Substitutions in a minibinder against an Undibacterium DUF3016 domain-containing protein

The starting design was an 88-residue minibinder that sat with its fourth strand paired against a strand of the target, a DUF3016 domain-containing protein from Undibacterium. All structures and binding outcomes described here were predicted computationally, and none was measured.

Target sequence: MKQVLFSLITACVFVGSACAGEAKVSWQELEKFTDIRAANESQQGFQTRIVKEFDLIFADLAKSLPDGYQLEVNVTDLDLAGEVNAANRALRIVKPVSWPRMRFTYTLKNAGNEVLASGKESLKDMGFMSGSRTPSGISSFPYEEKMLHDWFVRQQRAKIFPK

Starting binder sequence: NSSSKPKRYLVEAEVKDKDGKTGRKEAYIAIYPHQISVKIDKMIIQRPISEEEINMKEEEIIEKFIEMIKEVFGDEIEEIKVLKIEEQ

The predicted pose of the binder on its target:
């Protein structure tokens, strides 16, 4: 009885951990990006947090992909919403005209490592201050997260990505 | 998913400018894992926060809000008083 229960629990754990797609994200030279300037924190620490949090955003998006699928992303540019004021480096100021932008390439592979789709994206969200959509809360970059989420959903709706 | 939300507050403040004119403003505060965000009018002001600041009490949130507003508008504002803060 206990051996059967243990086996079922183990099988459920393995099935649960293998039931989603994954993302693998690489980053080009961050010093060449349009705007990832830190406000009142170290630039190096901020850049480490950007990489960590955006990797989590892509990983979260990839969870809707079938098991064994891989979304490979190479981020080539990021222009965060707003701007850090040169005179007031304590804060980032976000206005309607300072919408987020991101450039990346991607490759989607199935569980057999076959390329299903690839592309080069130059995203912007000029309406980023409109709407009521609540971000997932996994990052401190809600405007960029929404922009990426909307992009991913568009790939699914166009049947470029499976749902 | 649905449980992963930043803490949000609505603030009502009374502002006195350098000319002595007073007015009332609403501001919206959102606290993310590494950032506090204040929206007032058509502007959003973002400041990084430490781990300790993620769980600020309302008094501390008010102090931080005032600090952020003065950092941006300090040349124009004589006095700012928070009249009300409500968690959303």
């Amino acid at each position: 009885m206990k051996q059967v229960l243990f086996s079922l629990i183990t099988a459920c754990v393995f099935v649960g951990s293998a039931c989603a797609g994954e993302a693998k994200v690489s980053w080009q030279e961050l010093e060449k990006f349009t705007d990832i300037r830190a406000a009142n924190e170290s630039q190096q620490g901020f850049q480490t947090r950007i990489v960590k949090e955006f990797d989590l955003i892509f990983a979260d998006l990839a969870k809707s992909l079938p098991d064994g699928y891989q979304l490979e992303v190479n981020v080539t540019d990021l222009d965060l919403a707003g701007e850090v004021n040169a005179a007031n480096r304590a804060l980032r100021i976000v206005k309607p005209v300072s919408w987020p932008r991101m450039r990346f390439t991607y490759t989607l592979k199935n569980a057999g490592n076959e390329v299903l789709a690839s592309g080069k994206e130059s995203l912007k969200d000029m309406g980023f201050m409109s709407g009521s959509r609540t971000p997932s809360g996994i990052s401190s970059f809600p405007y960029e997260e929404k922009m990426l989420h909307d992009w991913f959903v568009r790939q699914q709706r166009a049947k470029i990505f499976p749902k | 998913n649905s449980s992963s939300k930043p803490k949000r507050y609505l603030v009502e403040a009374e502002v006195k400018d350098k000319d002595g004119k007073t007015g009332r403003k609403e501001a919206y505060i959102a606290i993310y894992p590494h950032q506090i965000s204040v929206k007032i009018d058509k502007m959003i002001i973002q400041r990084p926060i430490s781990e300790e600041e993620i769980n600020m009490k309302e008094e501390e949130i008010i102090e931080k809000f005032i600090e952020m507003i003065k950092e941006v508008f300090g040349d124009e504002i004589e006095e700012i008083k928070v009249l009300k803060i409500e968690e959303q």

Binder I44 and Q46 formed backbone hydrogen bonds with target V94 and R92, respectively, while binder M43, I45 and R47 covered the hydrophobic patch of target L91 and I93. Around this core, binder Y32, H34 and Q35 met target S140, P142 and R49, binder P48 lay against the target's A39–E41 segment, and E71 on the binder's second helix touched target A90 and L91. Each mutant was built on and compared with the baseline, the best design up to that point.

Mutant 1. The binder carrying I44K+I45Q was predicted to bind far more poorly than the baseline. Binder I44 had packed against target V94, M129 and Y143, and binder I45 against target L91 and I93. The mutant could not be placed reliably on the target. Charged and polar side chains probably suited these largely hydrophobic surfaces badly, although the two effects were not separated.

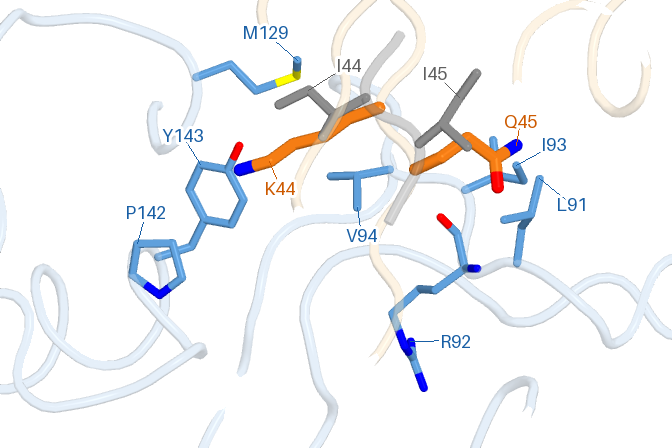
I44K+I45Q laid onto the baseline pose near target L91, I93, V94, M129 and Y143, with old side chains gray, new ones orange and target residues blue. Dashes in these pictures mark polar contacts in a single prediction; only those that persist from model to model count as bonds in the text.

Mutant 2. Given Q46E, predicted binding dropped. Binder Q46 had paired with the backbone of target R92 and rested against R92 and V94, whereas the mutant had no dependable binding arrangement. Glutamate might seem a natural partner for arginine, but the cost of partly burying a charge may have outweighed any attraction.

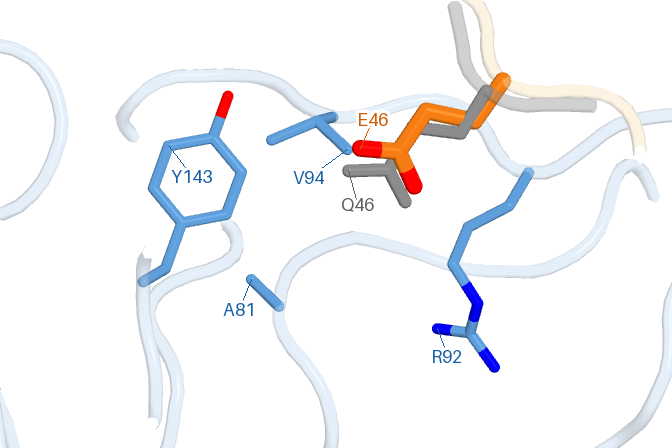
Q46E beside target A81, R92, V94 and Y143.

Mutant 3. When R47P+E71L was put into the binder, computed affinity fell steeply. Both original residues had touched target L91, with binder E71 also reaching target A90, and the mutant's placement was uncertain. Proline lacks an amide hydrogen and restricts the backbone, so it may have distorted the pairing strand, but a contribution from E71L could not be excluded.

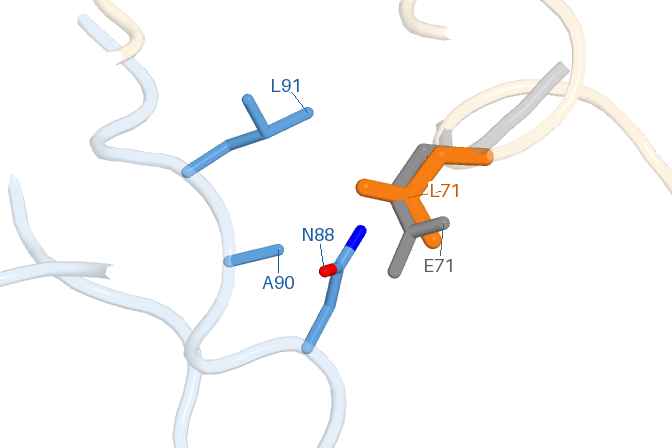
E71L laid onto the baseline pose near target N88, A90 and L91.

Mutant 4. As for S4V+K42D+R47W, the binder was predicted to bind about as well as before, and the baseline was kept. Binder position 4 only grazed the target near G137 with either side chain. Binder D42 settled against target P96, which the lysine had merely brushed, and binder W47 retained the contact with target L91. Binder P33 gained a backbone hydrogen bond to target S140 and binder V72 reached target L91, yet the added contacts brought no net benefit.

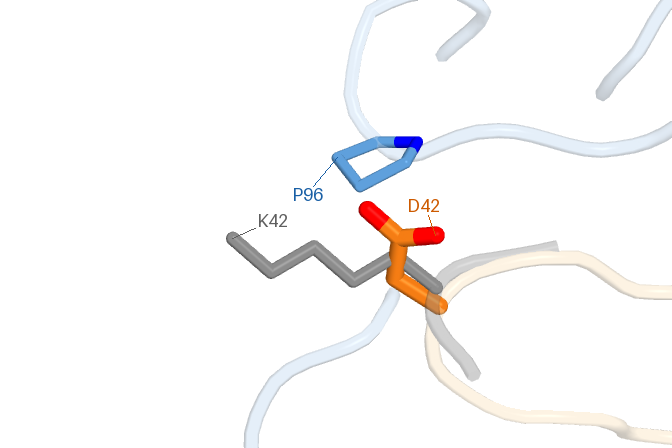
K42D beside target P96.

Mutant 5. With Q35M+I45T+Q46K made, binding was expected to be poorer. Binder Q35 had hydrogen-bonded to the backbone of target S140, and binder I45 and Q46 had lain along target L91–V94. No trustworthy complex emerged for the mutant. Methionine cannot replace glutamine's hydrogen bond, threonine offers less hydrophobic surface, and lysine would bring positive charge near target R92, so any of the three could have contributed.

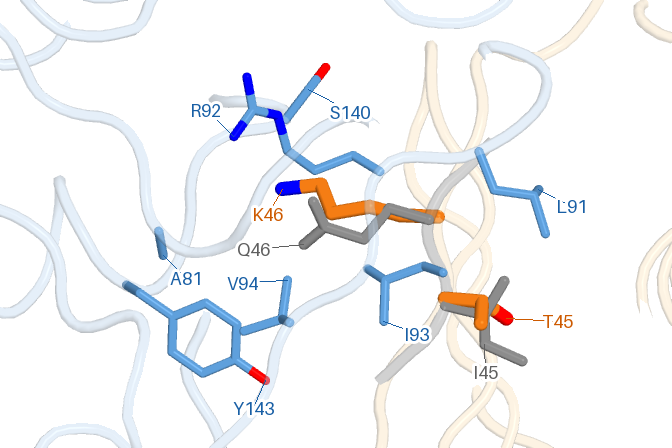
I45T+Q46K with target L91, R92, I93 and V94.

Mutant 6. Here I44V raised predicted binding, and it was carried into a new baseline. Binder V44 preserved both the backbone hydrogen bond and the packing with target V94, but gave up isoleucine's contacts with target M129 and Y143. The contacts alone did not explain the gain. Valine is also β-branched and strand-favoring, and being one carbon smaller, it may have let the strands fit together more comfortably.

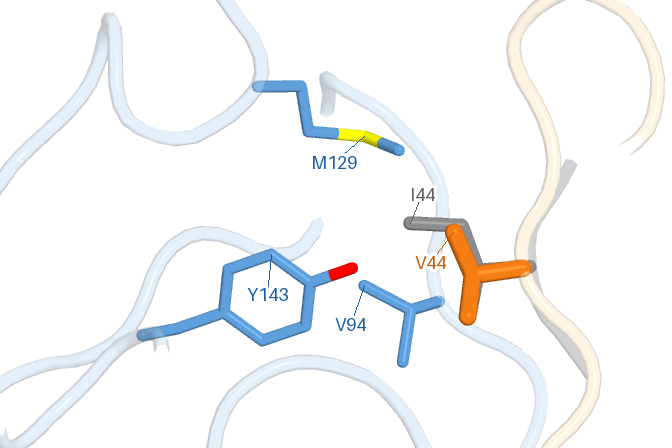
I44V with target V94, M129 and Y143.

Mutant 7. The binder carrying Q46E, now alongside V44, underperformed the baseline in modelled binding. This time the complex was well enough defined to show binder E46 keeping glutamine's backbone bond to target R92 and its packing on target R92 and V94. A repeated loss with unchanged contacts suggested that the negative charge itself was unfavorable.

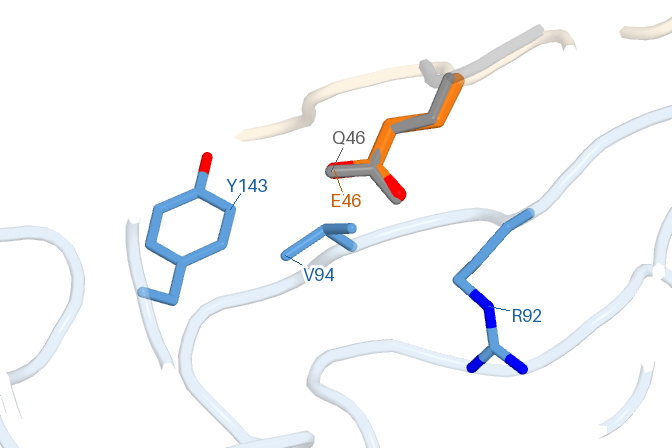
Q46E with target R92, V94 and Y143.

Mutant 8. Given Y32W+H34M+I45Q, computed binding dropped sharply. Binder Y32 had rested on target S140 and P142, binder H34 had touched target R49 and bonded through its backbone to S140, and binder I45 had covered target L91 and I93. The mutant found no convincing position on the target. I45Q, shared with mutant 1, again put a polar group at a hydrophobic patch and was a plausible cause, though the other substitutions may also have mattered.

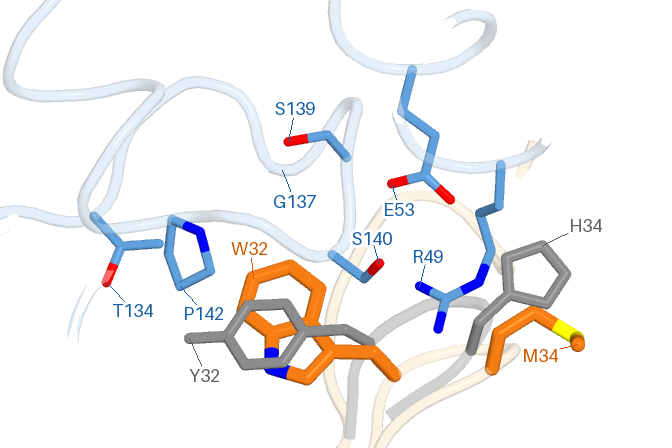
Y32W+H34M near target R49, E53, S140 and P142.

Mutant 9. When H34F+K42M+M68L was introduced, predicted affinity fell. Binder F34 still touched target R49 but lacked the backbone hydrogen bond to target S140, and binder M42 met target P96 as the lysine had. Binder L68 made fuller contact with target L91 than the methionine had, while binder E71 lost its own contact there. The added hydrophobicity apparently did not compensate for these losses.

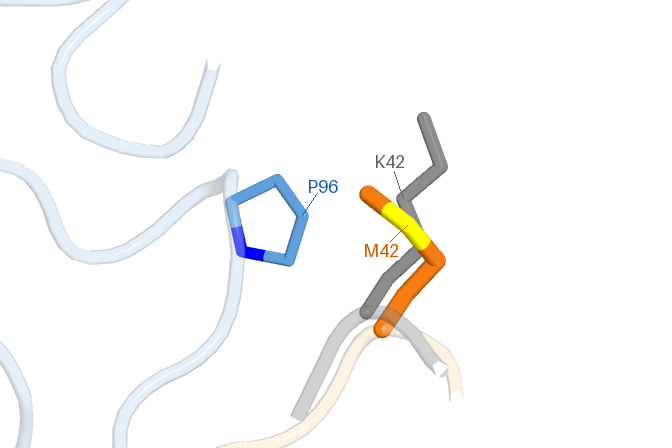
K42M beside target P96.

Mutant 10. As for M43I+K64M, the binder ended up with better predicted binding, and both substitutions joined the baseline. Binder M43 had touched target I93 and K95, whereas I43 touched only K95. Binder position 64, in the second helix, made no persistent target contact before or after. Isoleucine may have steadied the pairing strand, or methionine the binder's fold, but the contacts did not account for the improvement and neither substitution was tested alone.

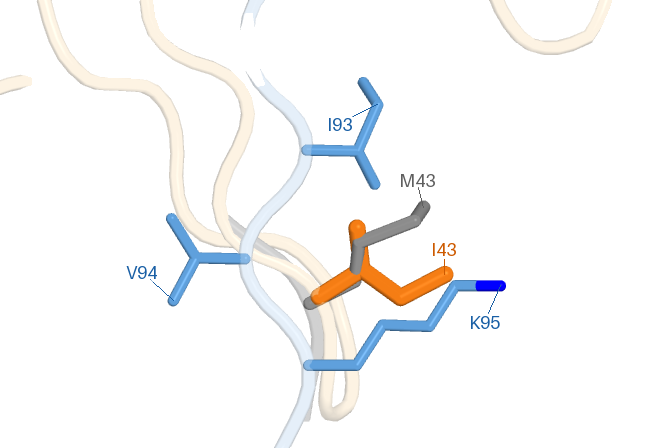
M43I with target I93, V94 and K95.

Mutant 11. With Y32N+V44N+I45M made, binding was expected to be much poorer. Binder N32 bonded to the backbone of target G137, replacing tyrosine's packing on target S140 and P142. Binder N44 stayed paired with target V94 but exchanged packing there for a hydrogen bond to target Y143, while binder M45 still covered target L91 and I93. New contacts formed at target P135 and G137, but binder H34 lost its bond to target S140 and binder Q46 its packing on target R92. The new interactions seemed a poor trade for an aromatic ring and two β-branched side chains.

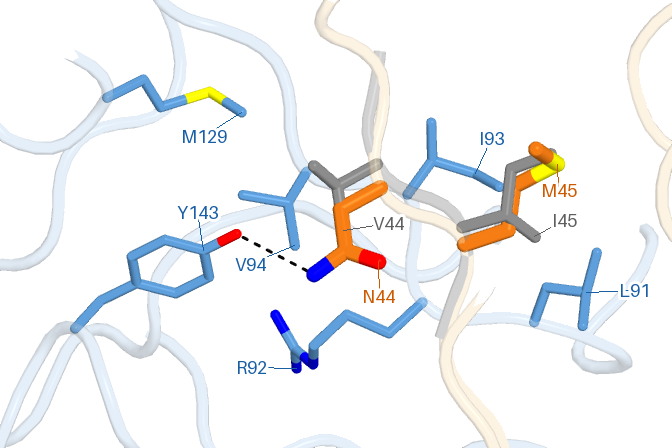
V44N+I45M with target L91, I93, V94 and Y143.

Mutant 12. Here P6G+R47E+E71R lowered modelled binding. Binder G6 lost proline's glancing contact with target G137, and binder E47 remained against target L91. Binder E71 had by now been hydrogen-bonded to target N88 as well as touching A90 and L91, but R71 retained only the L91 contact. Loss of the N88 bond was one possible cause, alongside the rearranged charges.

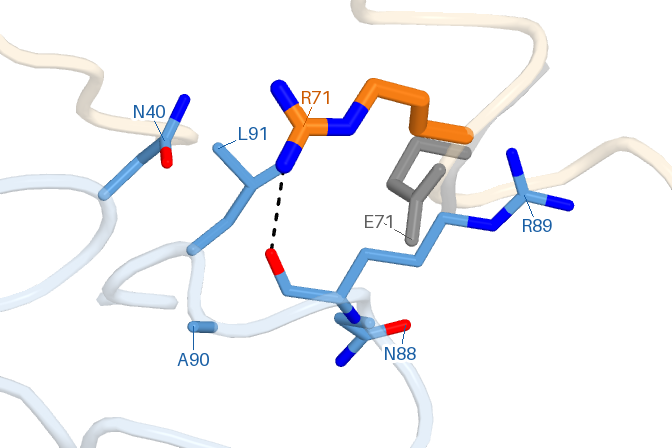
E71R near target N40, N88, A90 and L91.

Mutant 13. The binder carrying E71G matched the baseline in predicted binding and was not adopted. Glycine gave up the packing on target A90 and L91 but bonded to target N88 through its backbone. The glutamate side chain therefore appeared dispensable, perhaps because a link to N88 survived.

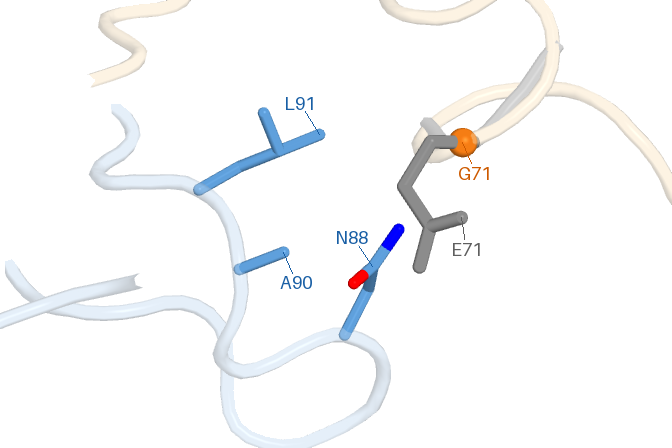
E71G with target N88, A90 and L91.

Mutant 14. Given Y28V+P48G+E71G, computed binding rose, and all three substitutions were carried forward. Binder G48 replaced proline's packing on target N40 and E41 with a backbone hydrogen bond to N40. Binder G71 again bonded to target N88, binder I43 gained contact with target I93, and binder position 28 had no steady target contact in either form. Since E71G alone had been neutral, the gain probably involved the freer backbone at G48, an indirect effect of Y28V, or the combination.

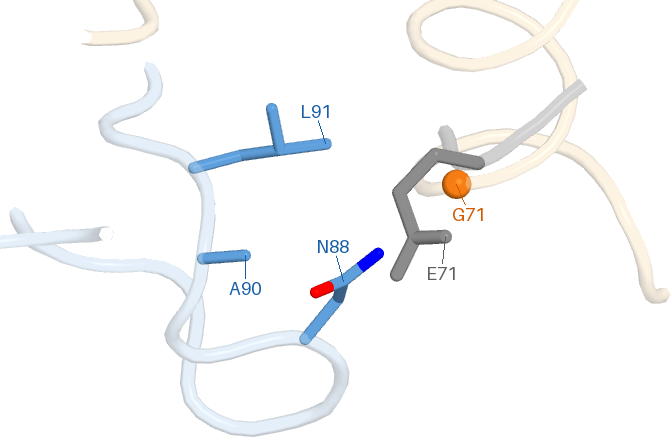
E71G beside the target loop containing N88, A90 and L91.

Mutant 15. When K42E+V44L+G71N was put into the binder, predicted affinity fell far below the baseline. Binder position 42 remained at the fringe of the interface. Binder L44 kept its interactions with target V94 and extended to Y143, while binder N71 touched target L91 instead of bonding to N88. Despite some new contacts elsewhere, binder Y32 left target P142, binder H34 lost its bond to target S140, and binder I43 left target I93. The larger leucine may have shifted the interface, consistent with the advantage of valine over isoleucine, but its effect was not isolated.

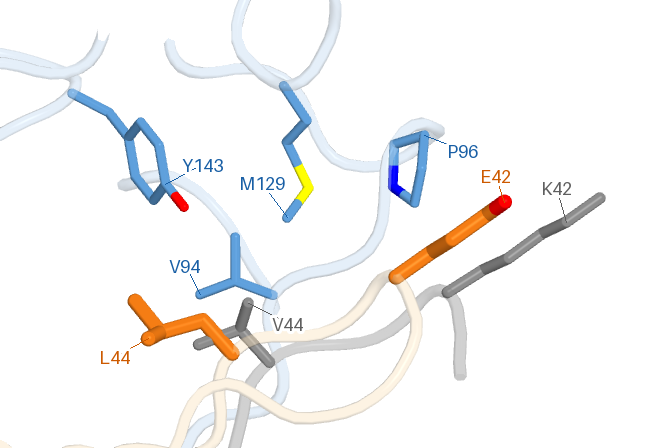
K42E+V44L with target V94, P96, M129 and Y143.

The best design overall was mutant 14, which carried Y28V+M43I+I44V+P48G+K64M+E71G relative to the start. It was predicted to bind far better than the starting design, through a confidently modelled interface.

Final binder sequence: NSSSKPKRYLVEAEVKDKDGKTGRKEAVIAIYPHQISVKIDKIVIQRGISEEEINMKEEEIIEMFIEMIKGVFGDEIEEIKVLKIEEQ

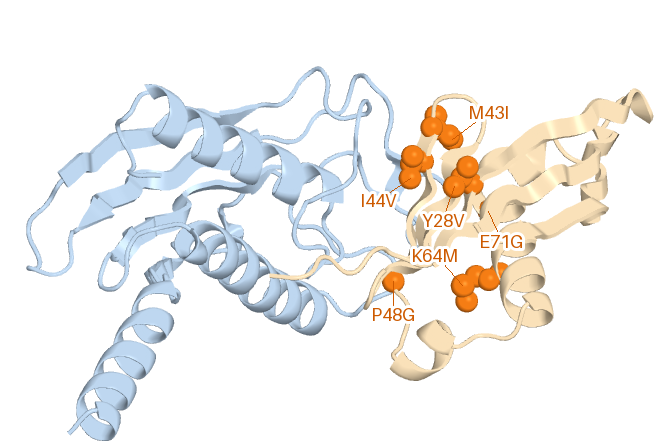
The whole final complex, with the target pale blue, the binder pale orange and side chains that differ from the start as orange spheres.

Taken together, the predictions favored a binder strand paired with target V94 and R92 through positions 44 and 46. The clearest side-chain preferences, each isolated by a single substitution, were compact valine over isoleucine at 44 and neutral glutamine over glutamate at 46. Combined substitutions also pointed to β-branched hydrophobic residues at binder 43 and 45, lying over target L91, I93 and K95, with binder R47 and V72 adding contact. On the flanks, the favored design kept binder Y32, H34 and Q35 around target S140, and used glycines at 48 and 71 for backbone bonds to target N40 and N88.

The predictions disfavored mutants with polar or larger residues at binder 44, replacements for isoleucine at 45, either charge at 46, proline at 47, or lost hydrogen bonds to target S140 and N88, although most of these changes occurred only in combination. Additional contacts were not in themselves a sign of better predicted binding.